# Design review: a nanobody against a Parcubacteria bAvd-like domain-containing protein

The target is a bAvd-like domain-containing protein from the Parcubacteria group.

Target sequence: MSNFTSKPPPPQQISIPIVEHITRLYSEIYQFGKKIPKRDRFGLLARIENYCLACLELSLEATFTKSQNKSFILDKLQIKIEIIKRLARLGWNLKIIEQAKYLELETRLQTISKMTTGWLKYLDQKSRN

Starting nanobody, numbered sequentially rather than by an antibody scheme: EVQLQASGGGLVRPGGSLRLSCAASGFTSSILFEMWVRQAPGKGLEWVSAIFGFNSRTSYADSVKGRFTISRDNAKNTLYLQMNSLKPEDTAVYYCAKLVEVPGKGFKFYWGQGTQVTVSS

Structure prediction before any mutation:
């Protein structure tokens, strides 16, 4: 197979911080879920945790997919991030998530969203050159 | 210092099975997750599966769900990919990788050499 290599090319550096932040978000939600009653842990928090996992999967997929397909995947990632933001806000409104934890989560979610937008802008600039 | 070696590839007929192994050595840093990535002939890389360090939860690309199983043997420091119901579309070089936190340098992907899997009549 003449086009196989012994080592794959390294991932784009722009994707590593996004993968890192999503991984930290997932870990934070997982650990927080251990500290709340089962009704909310297996209800709202489980939904948030599963969306975080979906975000991580999309970020990994985007890391390795061809440039022309990355934008589609990253658009789906942005939608998932927005869903998590709204579920976290609901958790705060229902007093499942206290204000300090909500602000921590919201700050990380905003960071992830900005990085994803930055990746999309990078891909747009690269395709015009 | 850090070394990953994938093995277990080969030629198999459609519907067959293979088990890939990825032996690791030299890792002293925190591992966020371990994964399998593949490259089909003339194509780019495709993420296949991951297993997370902090909770051992597994994840799979849609194309392999229900057919592939990722697992880890901590005693042997070895990552596995059990591949069942193989299809010609699974023909690729398979690589194992780890995302690791490196003190003072952030996060890095470490890659092993690939192992060839060929699914053919």
């Amino acid at each position: 197979m003449s086009n196989f290599t012994s080592k794959p090319p390294p991932p784009q550096q722009i994707s590593i911080p996004i993968v890192e932040h999503i991984t930290r978000l997932y870990s934070e939600i997982y650990q927080f879920g251990k500290k709340i009653p089962k009704r909310d842990r297996f209800g709202l928090l489980a939904r948030i945790e599963n969306y975080c996992l979906a975000c991580l999967e999309l970020s990994l997929e985007a890391t390795f997919t061809k440039s022309q397909n990355k934008s589609f995947i990253l658009d789906k990632l942005q939608i998932k991030i927005e869903i998590i933001k709204r579920l976290a806000r609901l958790g705060w409104n229902l007093k499942i998530i206290e204000q300090a934890k909500y602000l921590e989560l919201e700050t990380r979610l905003q960071t992830i969203s900005k990085m994803t937008t930055g990746w999309l802008k990078y891909l747009d600039q690269k395709s015009r050159n | 210092e850090v070394q990953l070696q994938a093995s277990g590839g080969g030629l198999v007929r459609p519907g067959g099975s293979l088990r890939l192994s990825c032996a690791a050595s030299g890792f002293t840093s925190s591992i966020l997750f371990e994964m399998w990535v593949r490259q089909a002939p003339g194509k780019g890389l495709e993420w296949v599966s991951a297993i997370f360090g902090f909770n051992s939860r597994t994840s799979y690309a849609d194309s392999v769900k229900g057919r592939f199983t990722i697992s880890r043997d901590n005693a042997k420091n070895t990552l596995y990919l059990q591949m069942n119901s193989l299809k010609p579309e699974d023909t690729a070089v398979y690589y194992c990788a780890k995302l690791v936190e490196v003190p003072g340098k952030g996060f890095k992907f470490y890659w092993g050499q690939g192992t060839q899997v060929t699914v053919s009549s």

All structures and effects on binding described here are computed predictions, not measurements.

## Trial 1: N to D at position 55

The binder's N55, in CDR2, rests against the target's Y30. Mutating it to D is predicted to be detrimental to binding, relative to the starting design.

D55 forms a hydrogen bond with target Y26 but leaves Y30, and binder F33 loses target V19. A negative charge may suit this aromatic patch less well than a neutral amide. The starting sequence remains the working design.

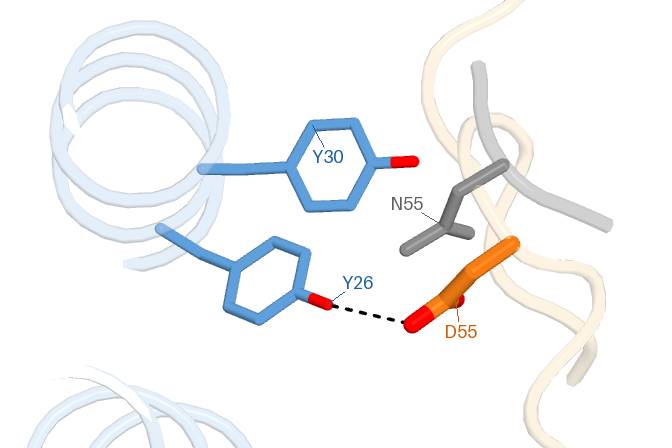
N to D at position 55 beside target Y26 and Y30, with the old side chain gray, the new one orange and target residues blue. Each close-up shows one of several predicted models, with close polar atoms joined by dashes; a bond that most other predictions lack is treated as absent in the text.

## Trial 2: R to I at position 57

The binder's R57, in CDR2, hydrogen bonds to the target's N50. If it were mutated to I, binding would be expected to suffer severely.

The nanobody adopts a different pose, with I57 against target K114. Isoleucine has neither the reach nor the polar tip of arginine, which may help hold the original arrangement. R57 stays.

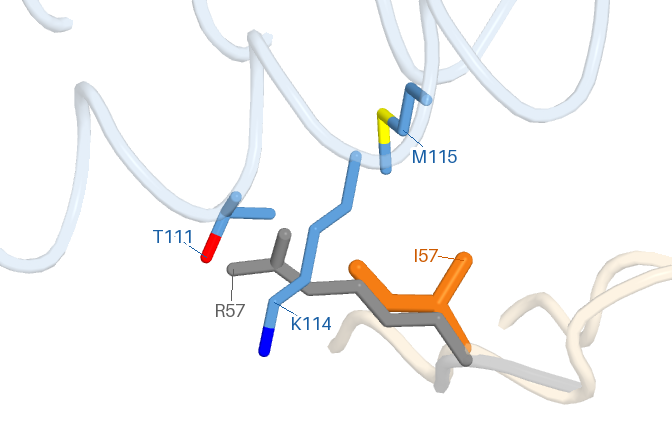
R to I at position 57 with target T111, K114 and M115, the old binder laid onto the new pose.

## Trial 3: S to N at position 59

The binder's S59, in CDR2, lies against the target's E57 and hydrogen bonds to it. After mutation to N, the binder is predicted to hold the target more loosely than the working design does.

N59 still bonds to target E57, but the pose shifts and binder F33 loses target V19. The longer side chain may keep its partner only by displacing the binder. S59 is retained.

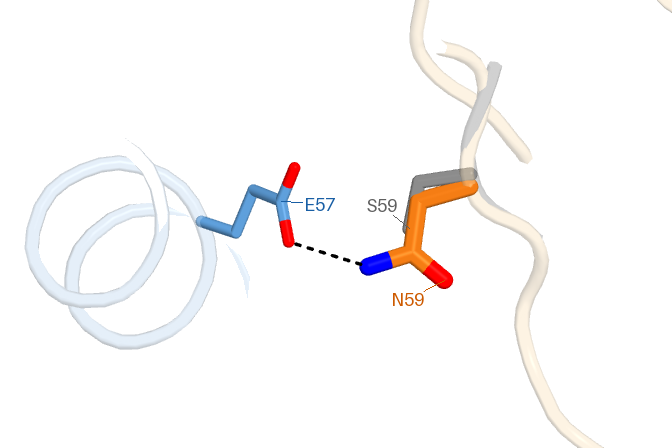
S to N at position 59 with target E57, the old binder superimposed on the new pose.

## Trial 4: F to L at position 33

The binder's F33, in CDR1, sits against the target's hydrophobic V19 and L60. The variant with L here is predicted to show stronger binding than the working design.

L33 only grazes target V19, T23 and L56, while binder F109 gains contact with target E20. The contacts do not readily explain the gain, though a smaller hydrophobic residue may let its neighbors settle. L33 joins the working design.

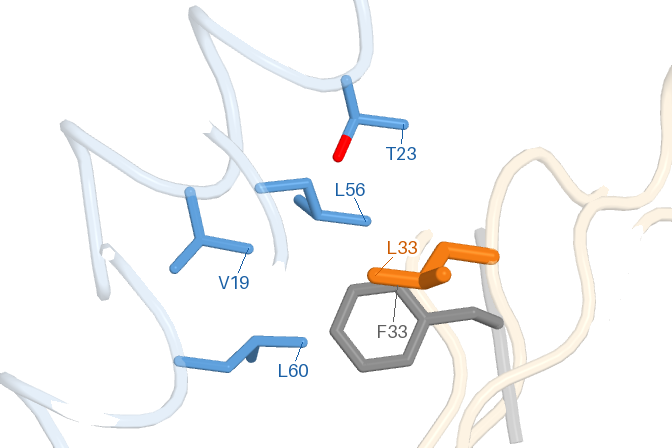
F to L at position 33 among target V19, T23, L56 and L60.

## Trial 5: N to V at position 55

In the working design, binder N55 now hydrogen bonds to target Y26 as well as touching Y30. Mutation to V is predicted to reduce binding.

V55 contacts both tyrosines, but its side chain cannot hydrogen bond. Taken with the aspartate result, this suggests that the site prefers a polar but uncharged group. N55 stays.

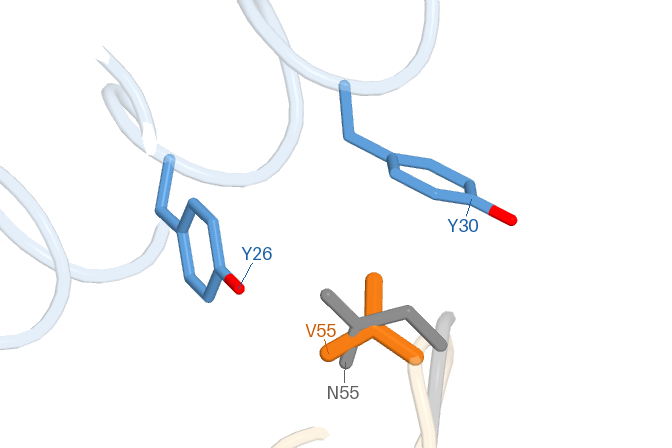
N to V at position 55 next to target Y26 and Y30.

## Trial 6: F to S at position 107

The binder's F107, in CDR3, leans on the target's R24. Mutating it to S is expected to benefit binding, relative to the working design.

S107 makes only glancing contact with target E20 and R24, and binder L45 loses target P11. No firm new contact accounts for the improvement, but a bulky ring may be a poor match for this charged stretch of helix. S107 is carried forward.

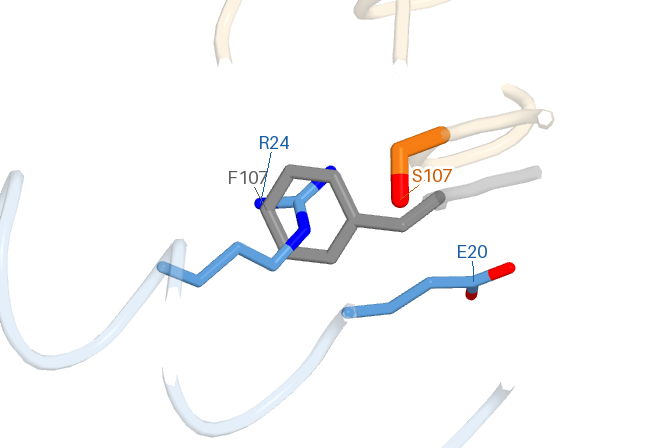
F to S at position 107 near target E20 and R24.

## Trial 7: F to L at position 109

The binder's F109, in CDR3, spans the target's I16, V19 and E20. If it were mutated to L, predicted binding would be about unchanged.

L109 keeps only I16. Binder L32, L33 and W47 gain contacts with target R24, L60 and E57, respectively, while binder L99 loses target T23. These changes may offset one another. The working design keeps F109.

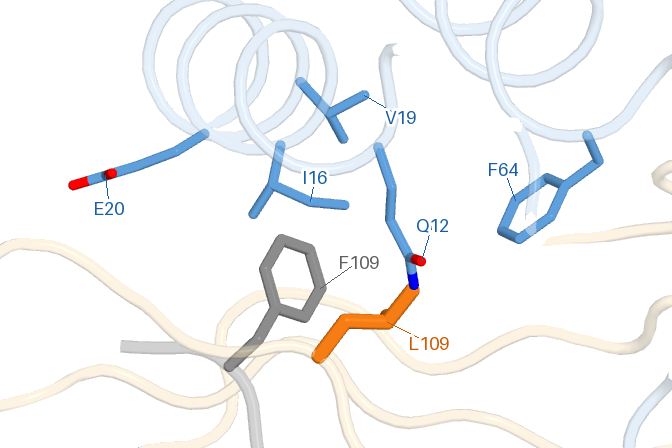
F to L at position 109 with target Q12, I16, V19, E20 and F64.

## Trial 8: F to I at position 52, F to E at position 54, F to L at position 109

In CDR2, binder F52 touches target T23, Y26, L53 and L56, and binder F54 touches target Y26, S27 and Y30. Binder F109 again covers target I16, V19 and E20. After mutation to I, E and L, respectively, the binder is expected to hold the target more tightly than the working design does.

I52 retains Y26 and L56, and L109 retains I16. E54 lies along target S27, Y30 and Q31 and hydrogen bonds to Q31, plausibly suiting this partly polar surface. The surrounding contacts change as in trial 7. Since L109 alone is neutral, the gain probably involves the CDR2 mutations, whose effects cannot be separated. All three enter the working design.

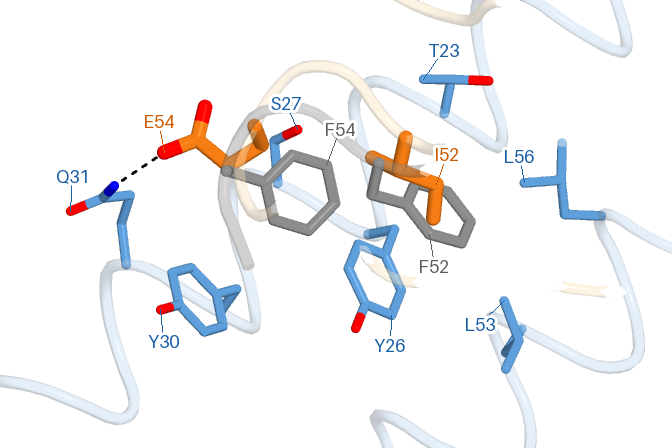
F to E at position 54 and F to I at position 52 with target T23, Y26, S27, Y30, Q31, L53 and L56.

## Trial 9: S to G at position 107

Binder S107 now rests on target E20 and hydrogen bonds to it. The variant with G here is expected to bind on par with the working design.

G107 bonds to E20 through its backbone, while binder G106 loses its backbone hydrogen bond to target R24. Small size may therefore matter more here than the serine hydroxyl. S107 remains.

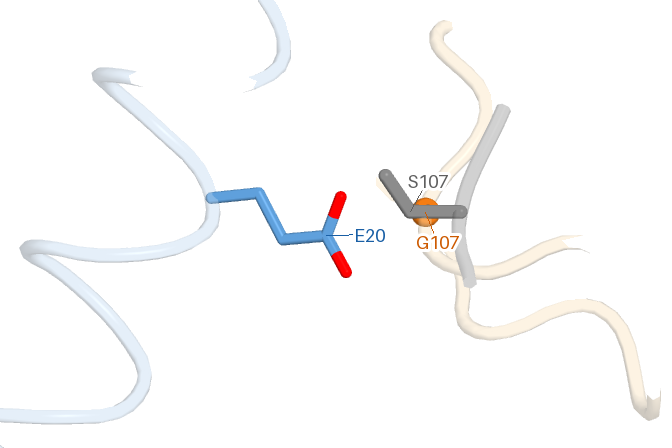
S to G at position 107 beside target E20.

## Trial 10: R to L at position 57

Binder R57 now hydrogen bonds to target Y26 and N50 and lies along Y26 and L53. Mutation to L reduces predicted binding.

L57 preserves the packing but not the hydrogen bonds. Binder L99 gains target V19, while binder N55 stops packing against Y26 and binder G106 loses its bond to target R24. Both hydrophobic replacements fare worse than arginine, suggesting that its polar tip matters. R57 is kept.

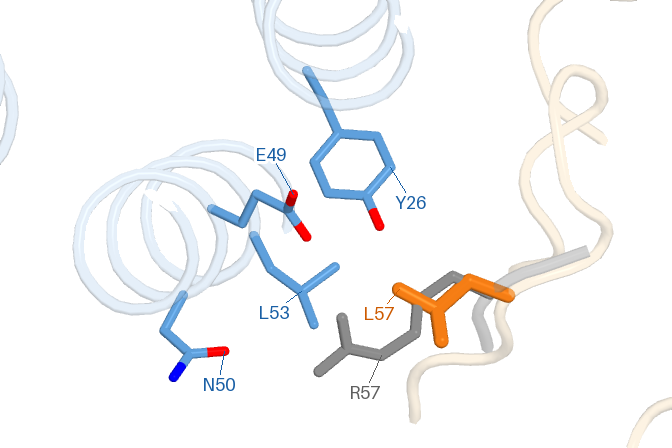
R to L at position 57 with target Y26, E49, N50 and L53.

## Trial 11: L to E at position 32

The binder's L32, in CDR1, lies against the target's R24. Mutating it to E is predicted to harm binding, relative to the working design.

E32 forms no salt bridge with R24 and merely brushes target T23. Binder E54 trades its packing against target S27 and Q31 for a salt bridge with target K34. Binder W47 and I52 gain target E61 and T23, respectively, and binder L33 loses target L60. Leucine may serve better by covering the nonpolar part of R24 without bringing an unpaired charge. L32 stays.

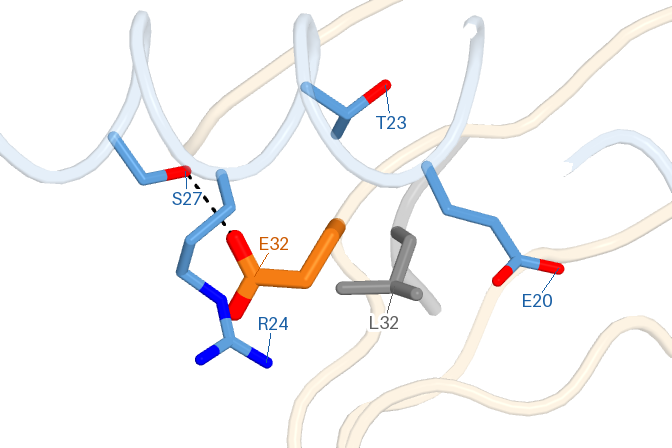
L to E at position 32 with target E20, T23, R24 and S27.

## Trial 12: L to R at position 99

The binder's L99, in CDR3, contacts the target's I16 and E20. If it were mutated to R, binding would be expected to weaken greatly.

R99 keeps both contacts and adds a salt bridge with E20, but binder L33 and S107 stop packing against target L60 and E20, respectively. Accommodating a long, charged side chain here may cost more than the salt bridge returns. L99 is retained.

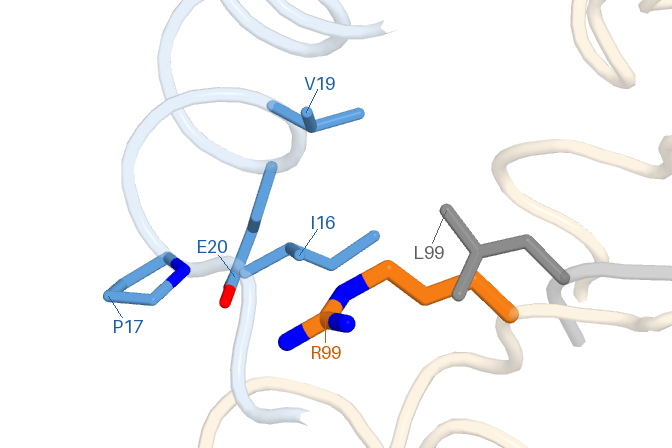
L to R at position 99 with target I16, P17, V19 and E20.

## Trial 13: A to P at position 50

The binder's A50, in CDR2, only just reaches the target's L60. After mutation to P, the binder is predicted to hold on about as tightly as the working design does.

P50 settles against L60 as binder L33 loses it, so one contact may simply replace another. Binder W47 and S59 also gain target E61 and L53, respectively, without evident benefit. A50 remains.

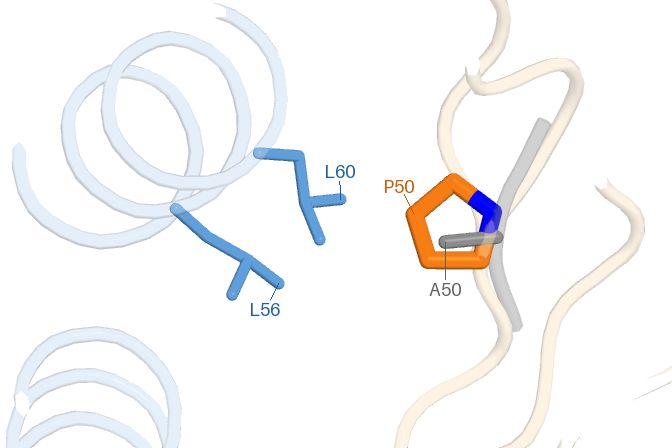
A to P at position 50 near target L56 and L60.

## Trial 14: A to L at position 50, I to W at position 52, G to D at position 106

Binder A50 skims target L60, binder I52 touches target Y26 and L56, and the backbone of G106, in CDR3, hydrogen bonds to target R24. The variant with L, W and D at these positions is predicted to bind far more weakly than the working design.

L50 meets target L56, W52 spreads over target T23, Y26, L53 and L56, and D106 finds no lasting partner. Binder L99 gains T23, but binder L32, L33 and M35 lose target R24, L60 and F64, respectively. Extra CDR2 bulk may displace CDR1, or aspartate may distort CDR3, and no single mutation can be blamed. None is kept.

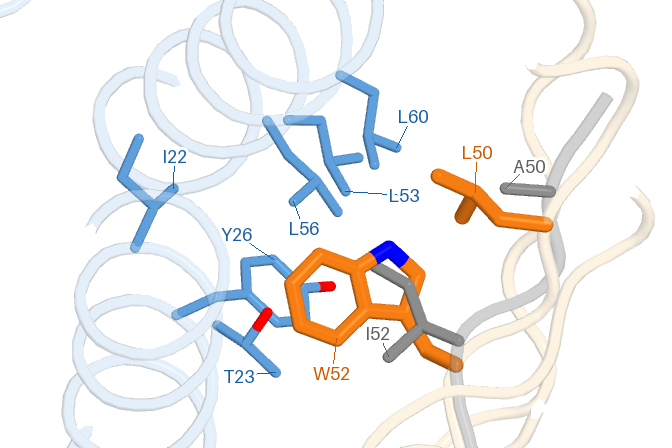
I to W at position 52 and A to L at position 50 with target I22, T23, Y26, L53, L56 and L60.

## Trial 15: E to G at position 101

The binder's E101, in CDR3, lies against the target's R24 and forms a salt bridge with it. Mutation to G is expected to reduce binding.

G101 scarcely reaches target T23, and the pose shifts. Binder L32 moves from R24 to target T23, Y26 and L56, while binder L33 and W47 lose target L56 and L60, respectively. The salt bridge probably helps keep the interface aligned. E101 stays.

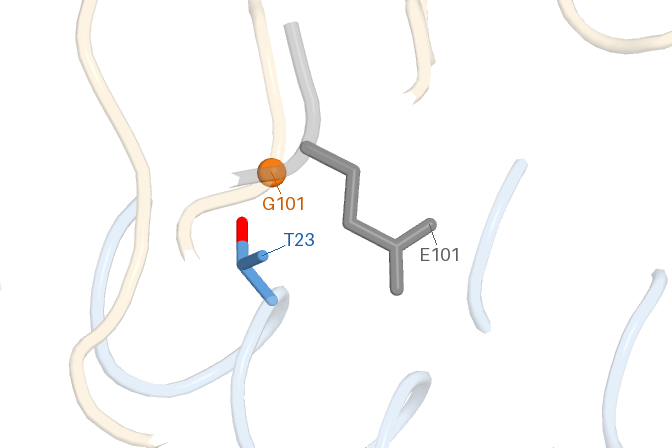
E to G at position 101 with target T23, the old binder overlaid on the new pose.

## Trial 16: L to G at position 33, L to Y at position 99, L to Q at position 109

Binder L33 touches target L56 and L60, binder L99 touches target I16 and E20, and binder L109 also meets I16. Mutating them to G, Y and Q, respectively, is predicted to be highly detrimental to binding, relative to the working design.

No reliable arrangement of the complex emerges, so new contacts cannot be assigned. Replacing these leucines together plausibly disrupts hydrophobic packing, but their individual roles are unresolved. The working design is unchanged.

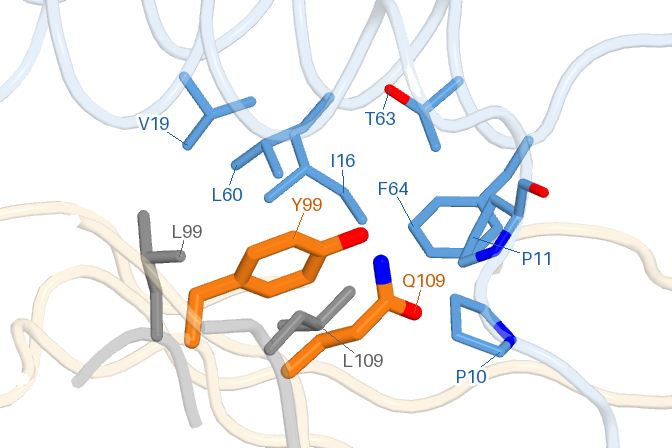
L to Y at position 99 and L to Q at position 109 with target P10, P11, I16, V19, L60, T63 and F64.

## The resulting design and what the target wants

The best design overall comes from trial 8. It carries F to L at positions 33 and 109, F to I at position 52, F to E at position 54 and F to S at position 107. It is predicted to bind far better than the start, with a confidently modelled interface.

Final sequence: EVQLQASGGGLVRPGGSLRLSCAASGFTSSILLEMWVRQAPGKGLEWVSAIIGENSRTSYADSVKGRFTISRDNAKNTLYLQMNSLKPEDTAVYYCAKLVEVPGKGSKLYWGQGTQVTVSS

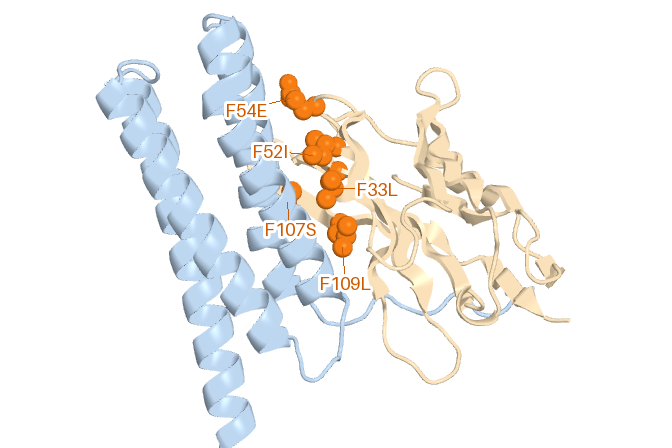
The whole final complex, with the target pale blue, the binder pale orange and side chains that differ from the start as orange spheres.

The predictions favor moderately sized hydrophobic side chains against the target's helices: binder L33 on target L56 and L60, binder I52 on target Y26 and L56, and binder L99 and L109 on target I16. Phenylalanine serves about equally at position 109. Binder M35, V37, L45, W47 and W111 surround target F64, which also shares a backbone hydrogen bond with binder E46, although no trial tests these positions.

Around that packing, the predictions favor specific polar partners. These are a neutral amide at binder position 55 for target Y26, arginine at 57 for target Y26 and N50, serine at 59 beside target E57, and glutamate at 101 for target R24. Binder position 107 does best with a small residue. Binder E54 pairs with target Q31, though its benefit is never isolated.

The predictions argue against hydrophobic replacements at binder positions 55 and 57, acids at 32 and 55, arginine at 99 and glycine at 101. They also disfavor enlarging 50 and 52 alongside aspartate at 106, and stripping the leucines at 33, 99 and 109 together. Extra contacts, even a new salt bridge, do not reliably improve predicted binding to this target.